Interviewer: What surface of the target does the binder cover?

Designer: A patch of helices and neighbouring loops on an anti-anti-sigma factor from Streptomyces. Every structure and effect on binding here comes from prediction, not from a laboratory measurement.

Interviewer: The target reads: MPFRLTLILHDAPHCTRRCLLLAMPGEIDLANYEELYAEMRAAVDALHARIDSLVLDFTGTAFMDSRGARLVSATREYAVRSGVAVRLAAGGTPETGGVALRVITLTGIRRDVPVYGTVLEAVEGVDELGLELGDAGGW

Our 82-residue minibinder starts as: NETRRYVERMIKQLREYIKKLGDERAELAKRLIELIEALLKTDAEKAYDLAIKLQYYSFDDDDYEGFADLLAYAVKPAEEEQ

Each step modifies the parent, the best design so far. The start has no reliable docked position, so its contacts are unknown. Before I order Y56→D, in binder helix 3, does it hurt binding?

Designer: No, it's predicted to be essentially neutral. The binder still doesn't settle, and the parent stays.

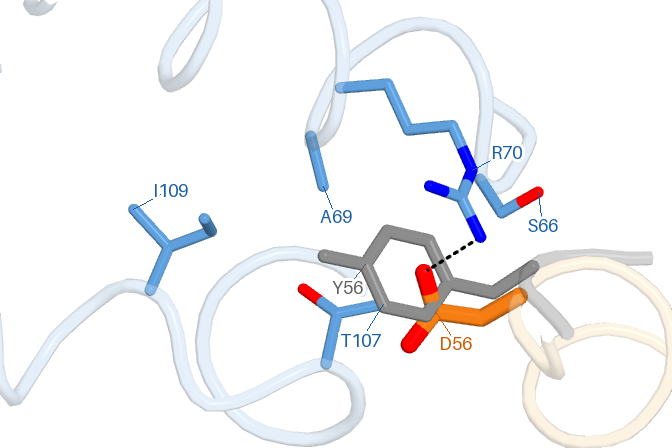
Y56→D near target S66, R70 and T107, with the old side chain gray, the new one orange and target residues blue. Throughout, dashed lines are the polar contacts of just the one model drawn; the description keeps to bonds found in a majority of the models.

Interviewer: With K53→N and Y56→F in that helix, does it hold on as well?

Designer: No, it's predicted to hold less well. Neither version docks convincingly, so contacts can't say why.

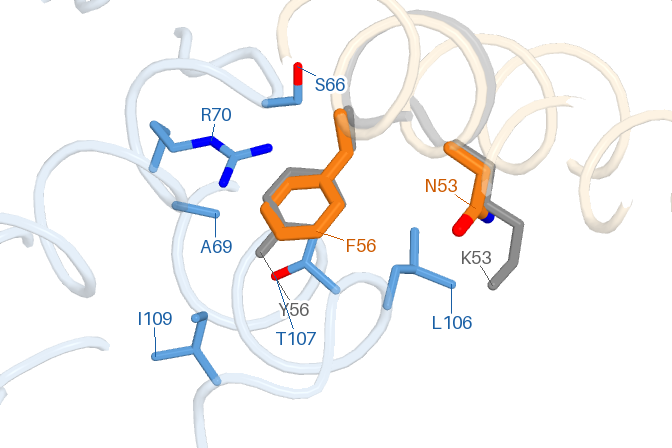
K53→N and Y56→F near target R70, L106 and T107.

Interviewer: Would Y6→D with R9→T, in helix 1, improve our hit?

Designer: No, it's a lateral change in the model, still without a dependable placement.

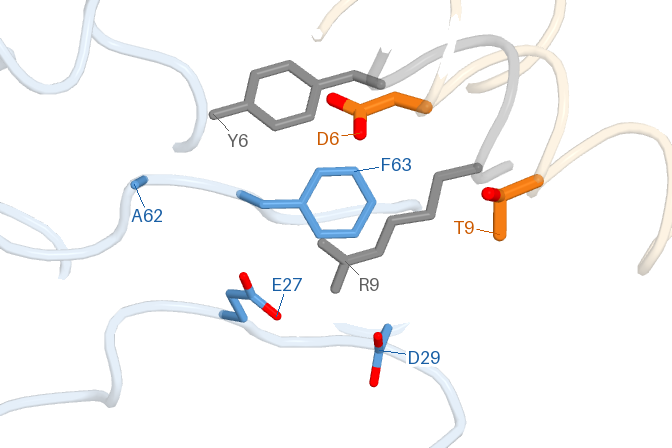
Y6→D and R9→T near target E27, D29 and F63.

Interviewer: What do you expect from M10→E and Q13→Y in helix 1, plus D49→F in helix 3?

Designer: Probably diminished binding. There's still no trustworthy interface to explain it.

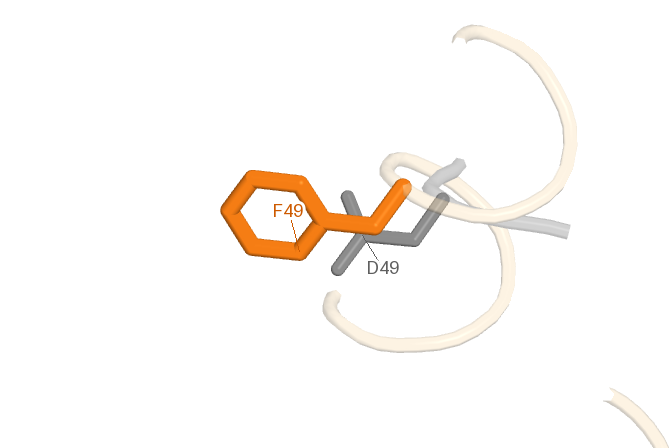
D49→F, with the old binder overlaid on the new pose and no target residue close enough to draw.

Interviewer: Do Q13→N, Y56→D and D60→K together hurt?

Designer: No, they're computed to be neutral. Docking remains uncertain, and we keep the starting design.

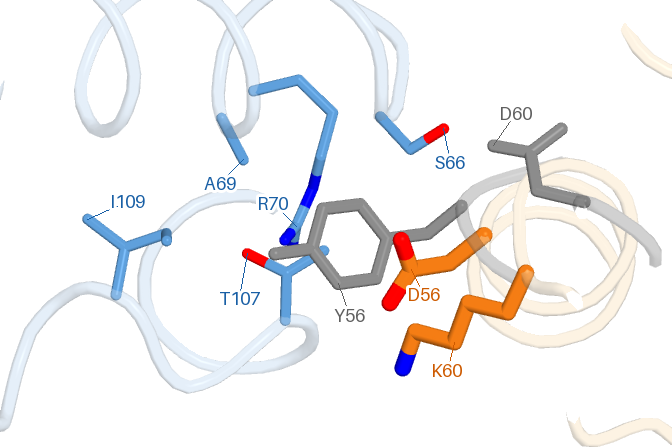
Y56→D and D60→K near target S66, R70 and T107.

Interviewer: Does Y48→M, in helix 3, hold on as well as that?

Designer: Yes, and even better, in the prediction. The binder now takes a definite position, with M48 against target R102. Flexible methionine may fit along arginine's hydrocarbon stem better than a rigid ring. This becomes the parent.

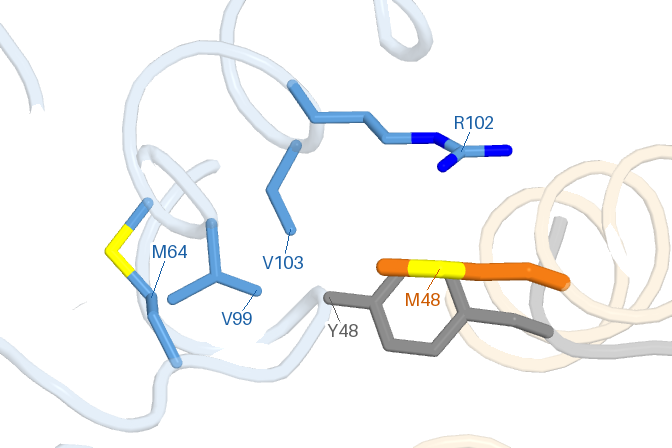
Y48→M near target V99, R102 and V103.

Interviewer: Now binder R9 forms salt bridges with target E27 and D29 and touches F63. Binder Q55 hydrogen-bonds to target D65 and S66, and binder D60 pairs with target R70. Would R9→H, Q55→S and D60→Y be an improvement?

Designer: No, a large predicted setback, and the docking becomes unreliable. Shorter side chains and lost charges plausibly break those polar links, though I can't single out one substitution.

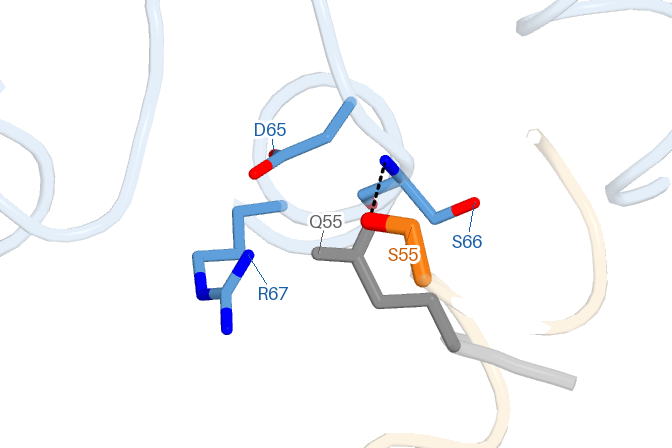
Q55→S near target D65, S66 and R67.

Interviewer: Binder Y56 lies against target S66, A69, R70 and T107, and binder F59 against target R67. What's expected of Y56→D with F59→L?

Designer: Probably improved binding, so both carry forward. D56 keeps a backbone hydrogen bond to target R70 and adds a salt bridge, while L59 nestles against target S66, R67 and R70. An acid and a compact hydrophobe seem to suit these arginines. Y56→D alone was neutral earlier, but in a binder that hadn't docked.

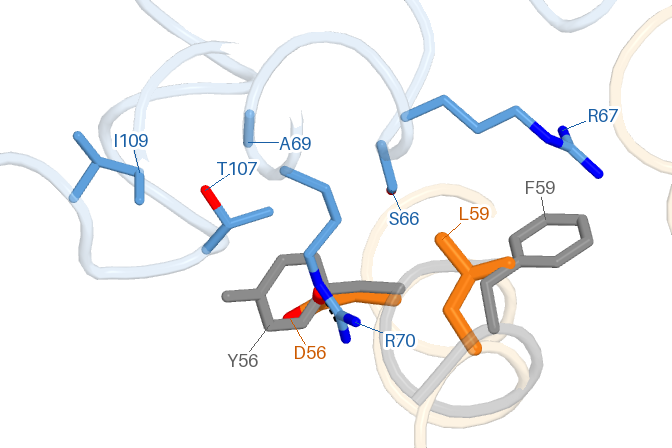
Y56→D and F59→L near target S66, R67 and R70.

Interviewer: Binder Y6 rests on target F63 and V99 and hydrogen-bonds to M64's backbone. Binder K53 grazes target L106, and D60 still pairs with target R70. Do Y6→I, K53→M and D60→E hurt?

Designer: Yes, predicted binding suffers. I6 keeps the packing but has no hydroxyl for hydrogen bonding, and neither M53 nor E60 holds a steady contact. Those losses may outweigh some new packing elsewhere.

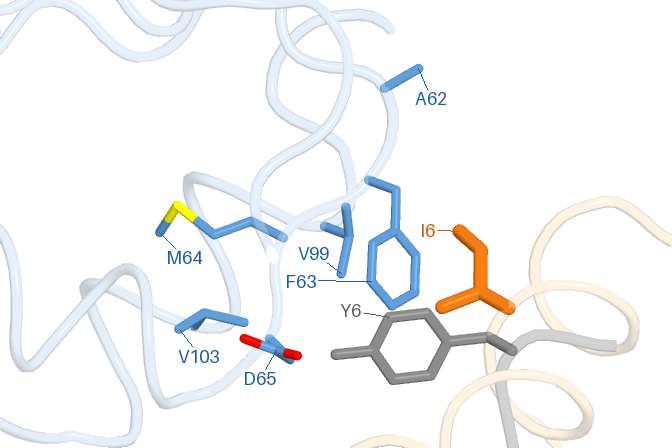
Y6→I near target F63, M64 and V99.

Interviewer: Binder M10 leans on target D65. Does M10→A hold on as well?

Designer: No, far less well in the model, and it loses its defined position. Alanine presumably leaves a gap against that loop.

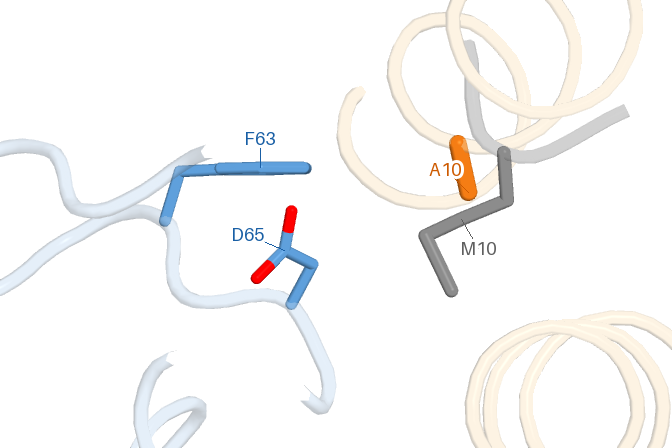
M10→A near target F63 and D65.

Interviewer: Binder I52 sits on target V103 and L106, with a backbone hydrogen bond to S66. L59 keeps the contacts you described. Would I52→E with L59→F improve our hit?

Designer: No, a large computed setback, with no reliable docking. An earlier parent docked with F59, so I suspect the charge placed on a hydrophobic patch, though it isn't isolated.

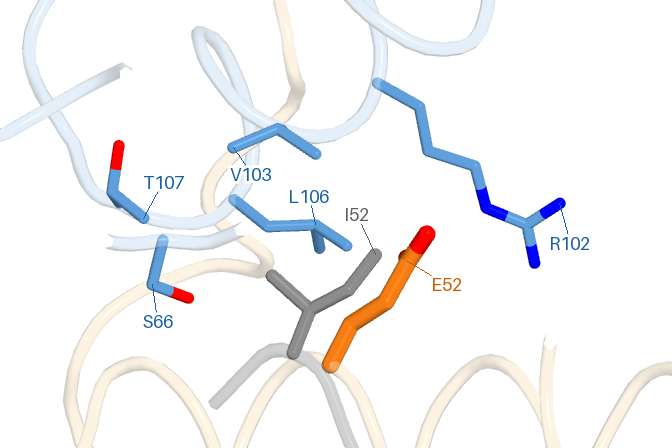
I52→E overlaid on the earlier design's pose, near target V103, L106 and T107.

Interviewer: What about Y6→N, D56→I and L59→V, at the positions facing target F63 and R70?

Designer: Probably greatly diminished binding, and the placement is uncertain again. The variant gives up an aromatic ring, an acid and some hydrophobic reach, and any of these could matter.

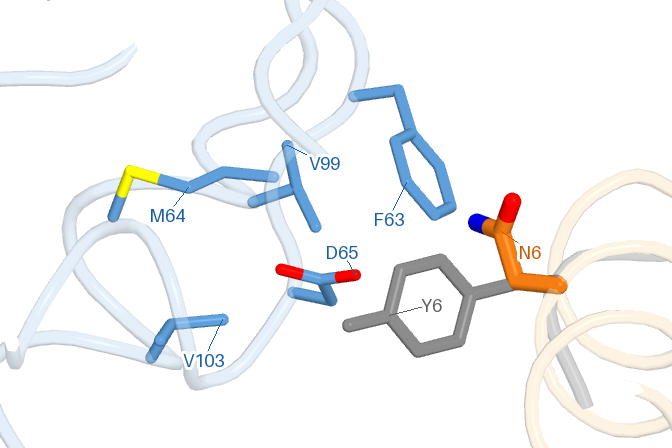
Y6→N overlaid on the earlier design's pose, near target F63, M64 and V99.

Interviewer: Binder Q55 still grips target D65 and S66, and D60 target R70. Do Q55→A and D60→E hurt?

Designer: Yes, predicted binding suffers badly. A55 only brushes target S66, and binder D56 loses its backbone bond to target R70. E60 keeps the salt bridge, so the missing bulk and bonds at 55 are the likelier cause.

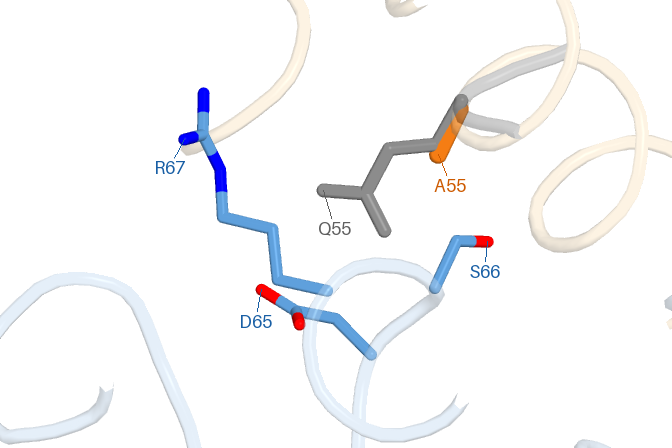
Q55→A near target D65, S66 and R67.

Interviewer: In helix 1, Q13 skims target D29, F63, D65 and R67, and Y17 has no lasting contact. Does Q13→N with Y17→E hold on as well?

Designer: Yes, and the model says even better, making it the parent. N13 has no steady partner, but E17 forms a salt bridge with target R67. That may outweigh the repulsion from nearby target D65.

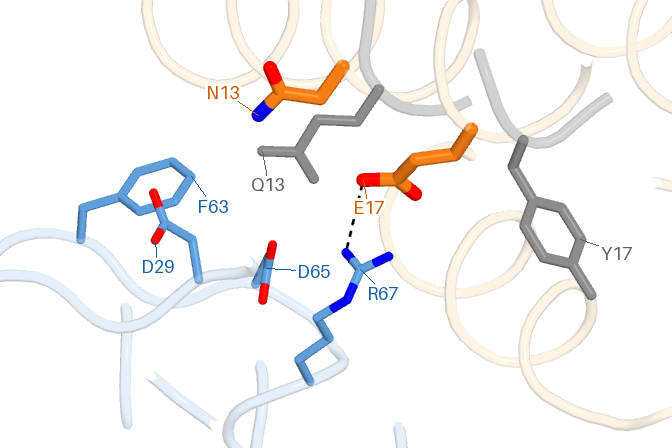
Q13→N and Y17→E near target D29, D65 and R67.

Interviewer: Binder I52 remains on target V103 and L106. Would I52→F be an improvement?

Designer: No, a large predicted setback. The ring meets target D65, S66, V103 and T107 but leaves L106. Helix 1 gains contacts, while binder E45 loses its backbone bond to target R102 and binder D49 lets go of target R102 and L106. The extra bulk seems to displace helix 3.

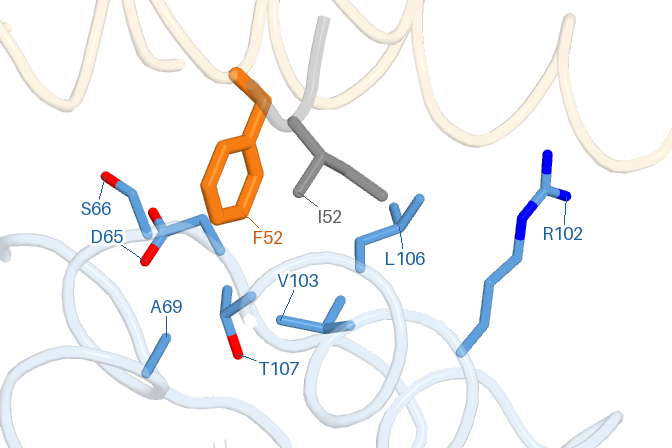
I52→F near target S66, R102, V103 and L106.

Interviewer: Binder L54 and P77, in helices 3 and 4, make no stable target contact, while D60 pairs with target R70. What's expected of L54→G, D60→R and P77→E?

Designer: Probably improved binding, and all are kept. G54 and E77 stay off the target, and R60 packs against target R70 despite their like charges, so these contacts don't explain the gain. Elsewhere, binder N13 now hydrogen-bonds to target D29 and D65 and binder K53 settles on target L106, though D56's backbone bond goes. The binder may sit slightly differently.

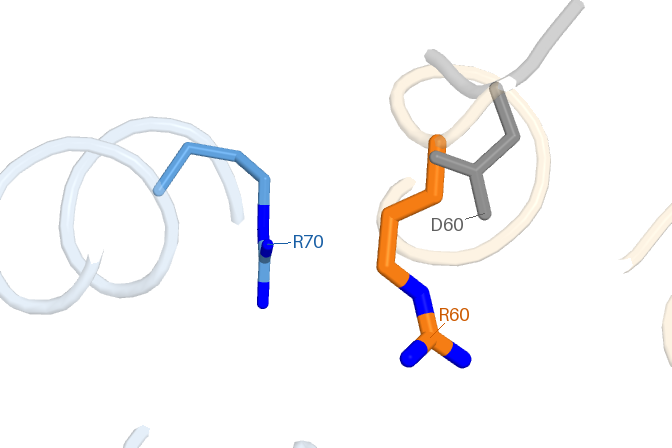
D60→R beside target R70.

Interviewer: Binder A29, in helix 2, and S58, in helix 3, also lack steady contacts. Do A29→L and S58→V hurt?

Designer: No, they're actually predicted to help, giving a new parent. Neither engages the target, but binder K20 gains contact with target L30, while binder L59 leaves target S66. Firmer packing within the binder is one guess.

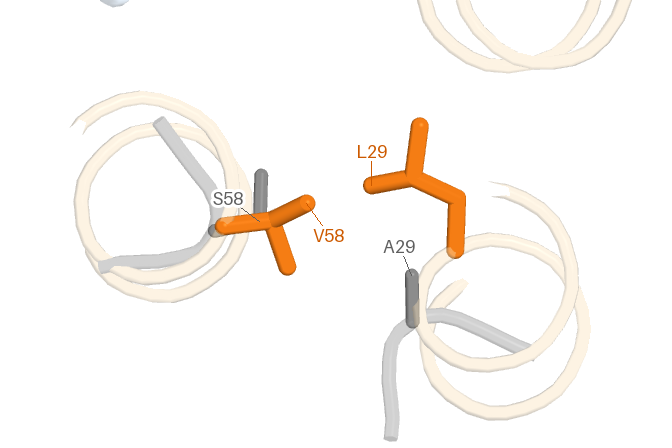
A29→L and S58→V, with no target residue close enough to draw.

Interviewer: Y73, in binder helix 4, has no regular target partner. Does Y73→W hold on as well?

Designer: Yes, just as well in the model. Tryptophan finds no partner either, and the parent stays.

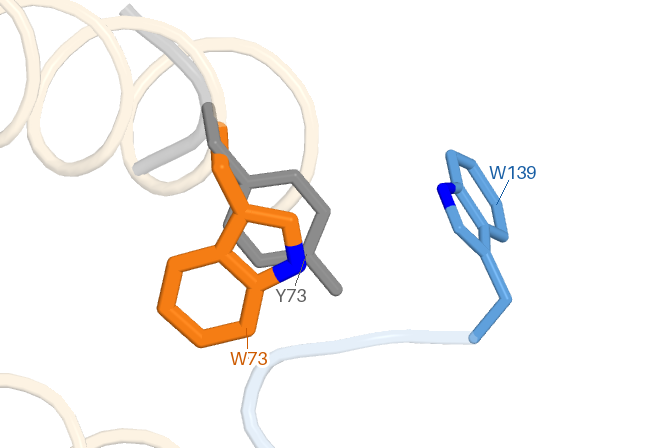
Y73→W near target W139.

Interviewer: Binder Q55 packs against and hydrogen-bonds to target D65 and S66. Would Q55→Y improve our hit?

Designer: No, it's computed to be a lateral change, so Q55 stays. Tyrosine drops the hydrogen bonds but covers target D65, S66 and R67. Packing apparently compensates, which small serine or alanine couldn't offer.

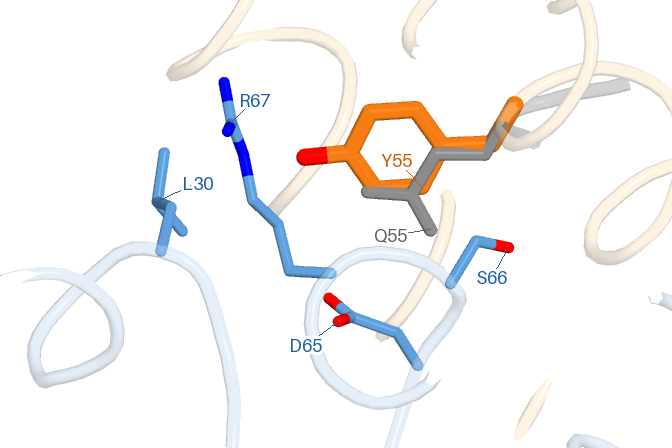
Q55→Y near target D65, S66 and R67.

Interviewer: Which design is best overall?

Designer: The parent carrying Q13→N, Y17→E, A29→L, Y48→M, L54→G, Y56→D, S58→V, F59→L, D60→R and P77→E. It has a confident modelled interface and is predicted to bind far better than the start.

Its sequence is: NETRRYVERMIKNLREEIKKLGDERAELLKRLIELIEALLKTDAEKAMDLAIKGQDYVLRDDDYEGFADLLAYAVKEAEEEQ

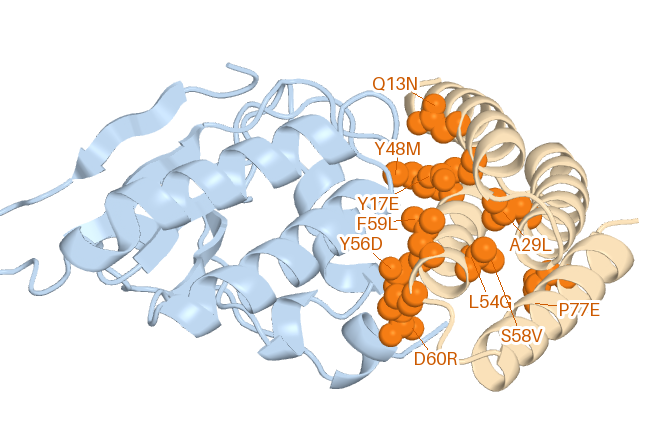
The final complex, with the target pale blue, the binder pale orange and side chains that differ from the start as orange spheres.

Interviewer: So what does this target want?

Designer: The predictions favor two binder helices sharing the work. Helix 1 covers the target's loops: Y6 on F63 and V99, R9 pairing with E27 and D29, M10 against D65, and N13 bonding to D29 and D65.

On helix 3, they favor a medium, branched hydrophobe at 52 for target V103 and L106, methionine at 48 against target R102, and glutamine or tyrosine at 55 over target D65 and S66. The target's arginines take acids: binder E17 for R67, E45 and D49 for R102, and D56 for R70, with L59 packed alongside. Position 60 needn't be acidic.

They argue against alanine at 10 and an aromatic ring at 52. Less certainly, since these came in combinations, avoid charge at 52, small residues at 55, and giving up Y6 or R9.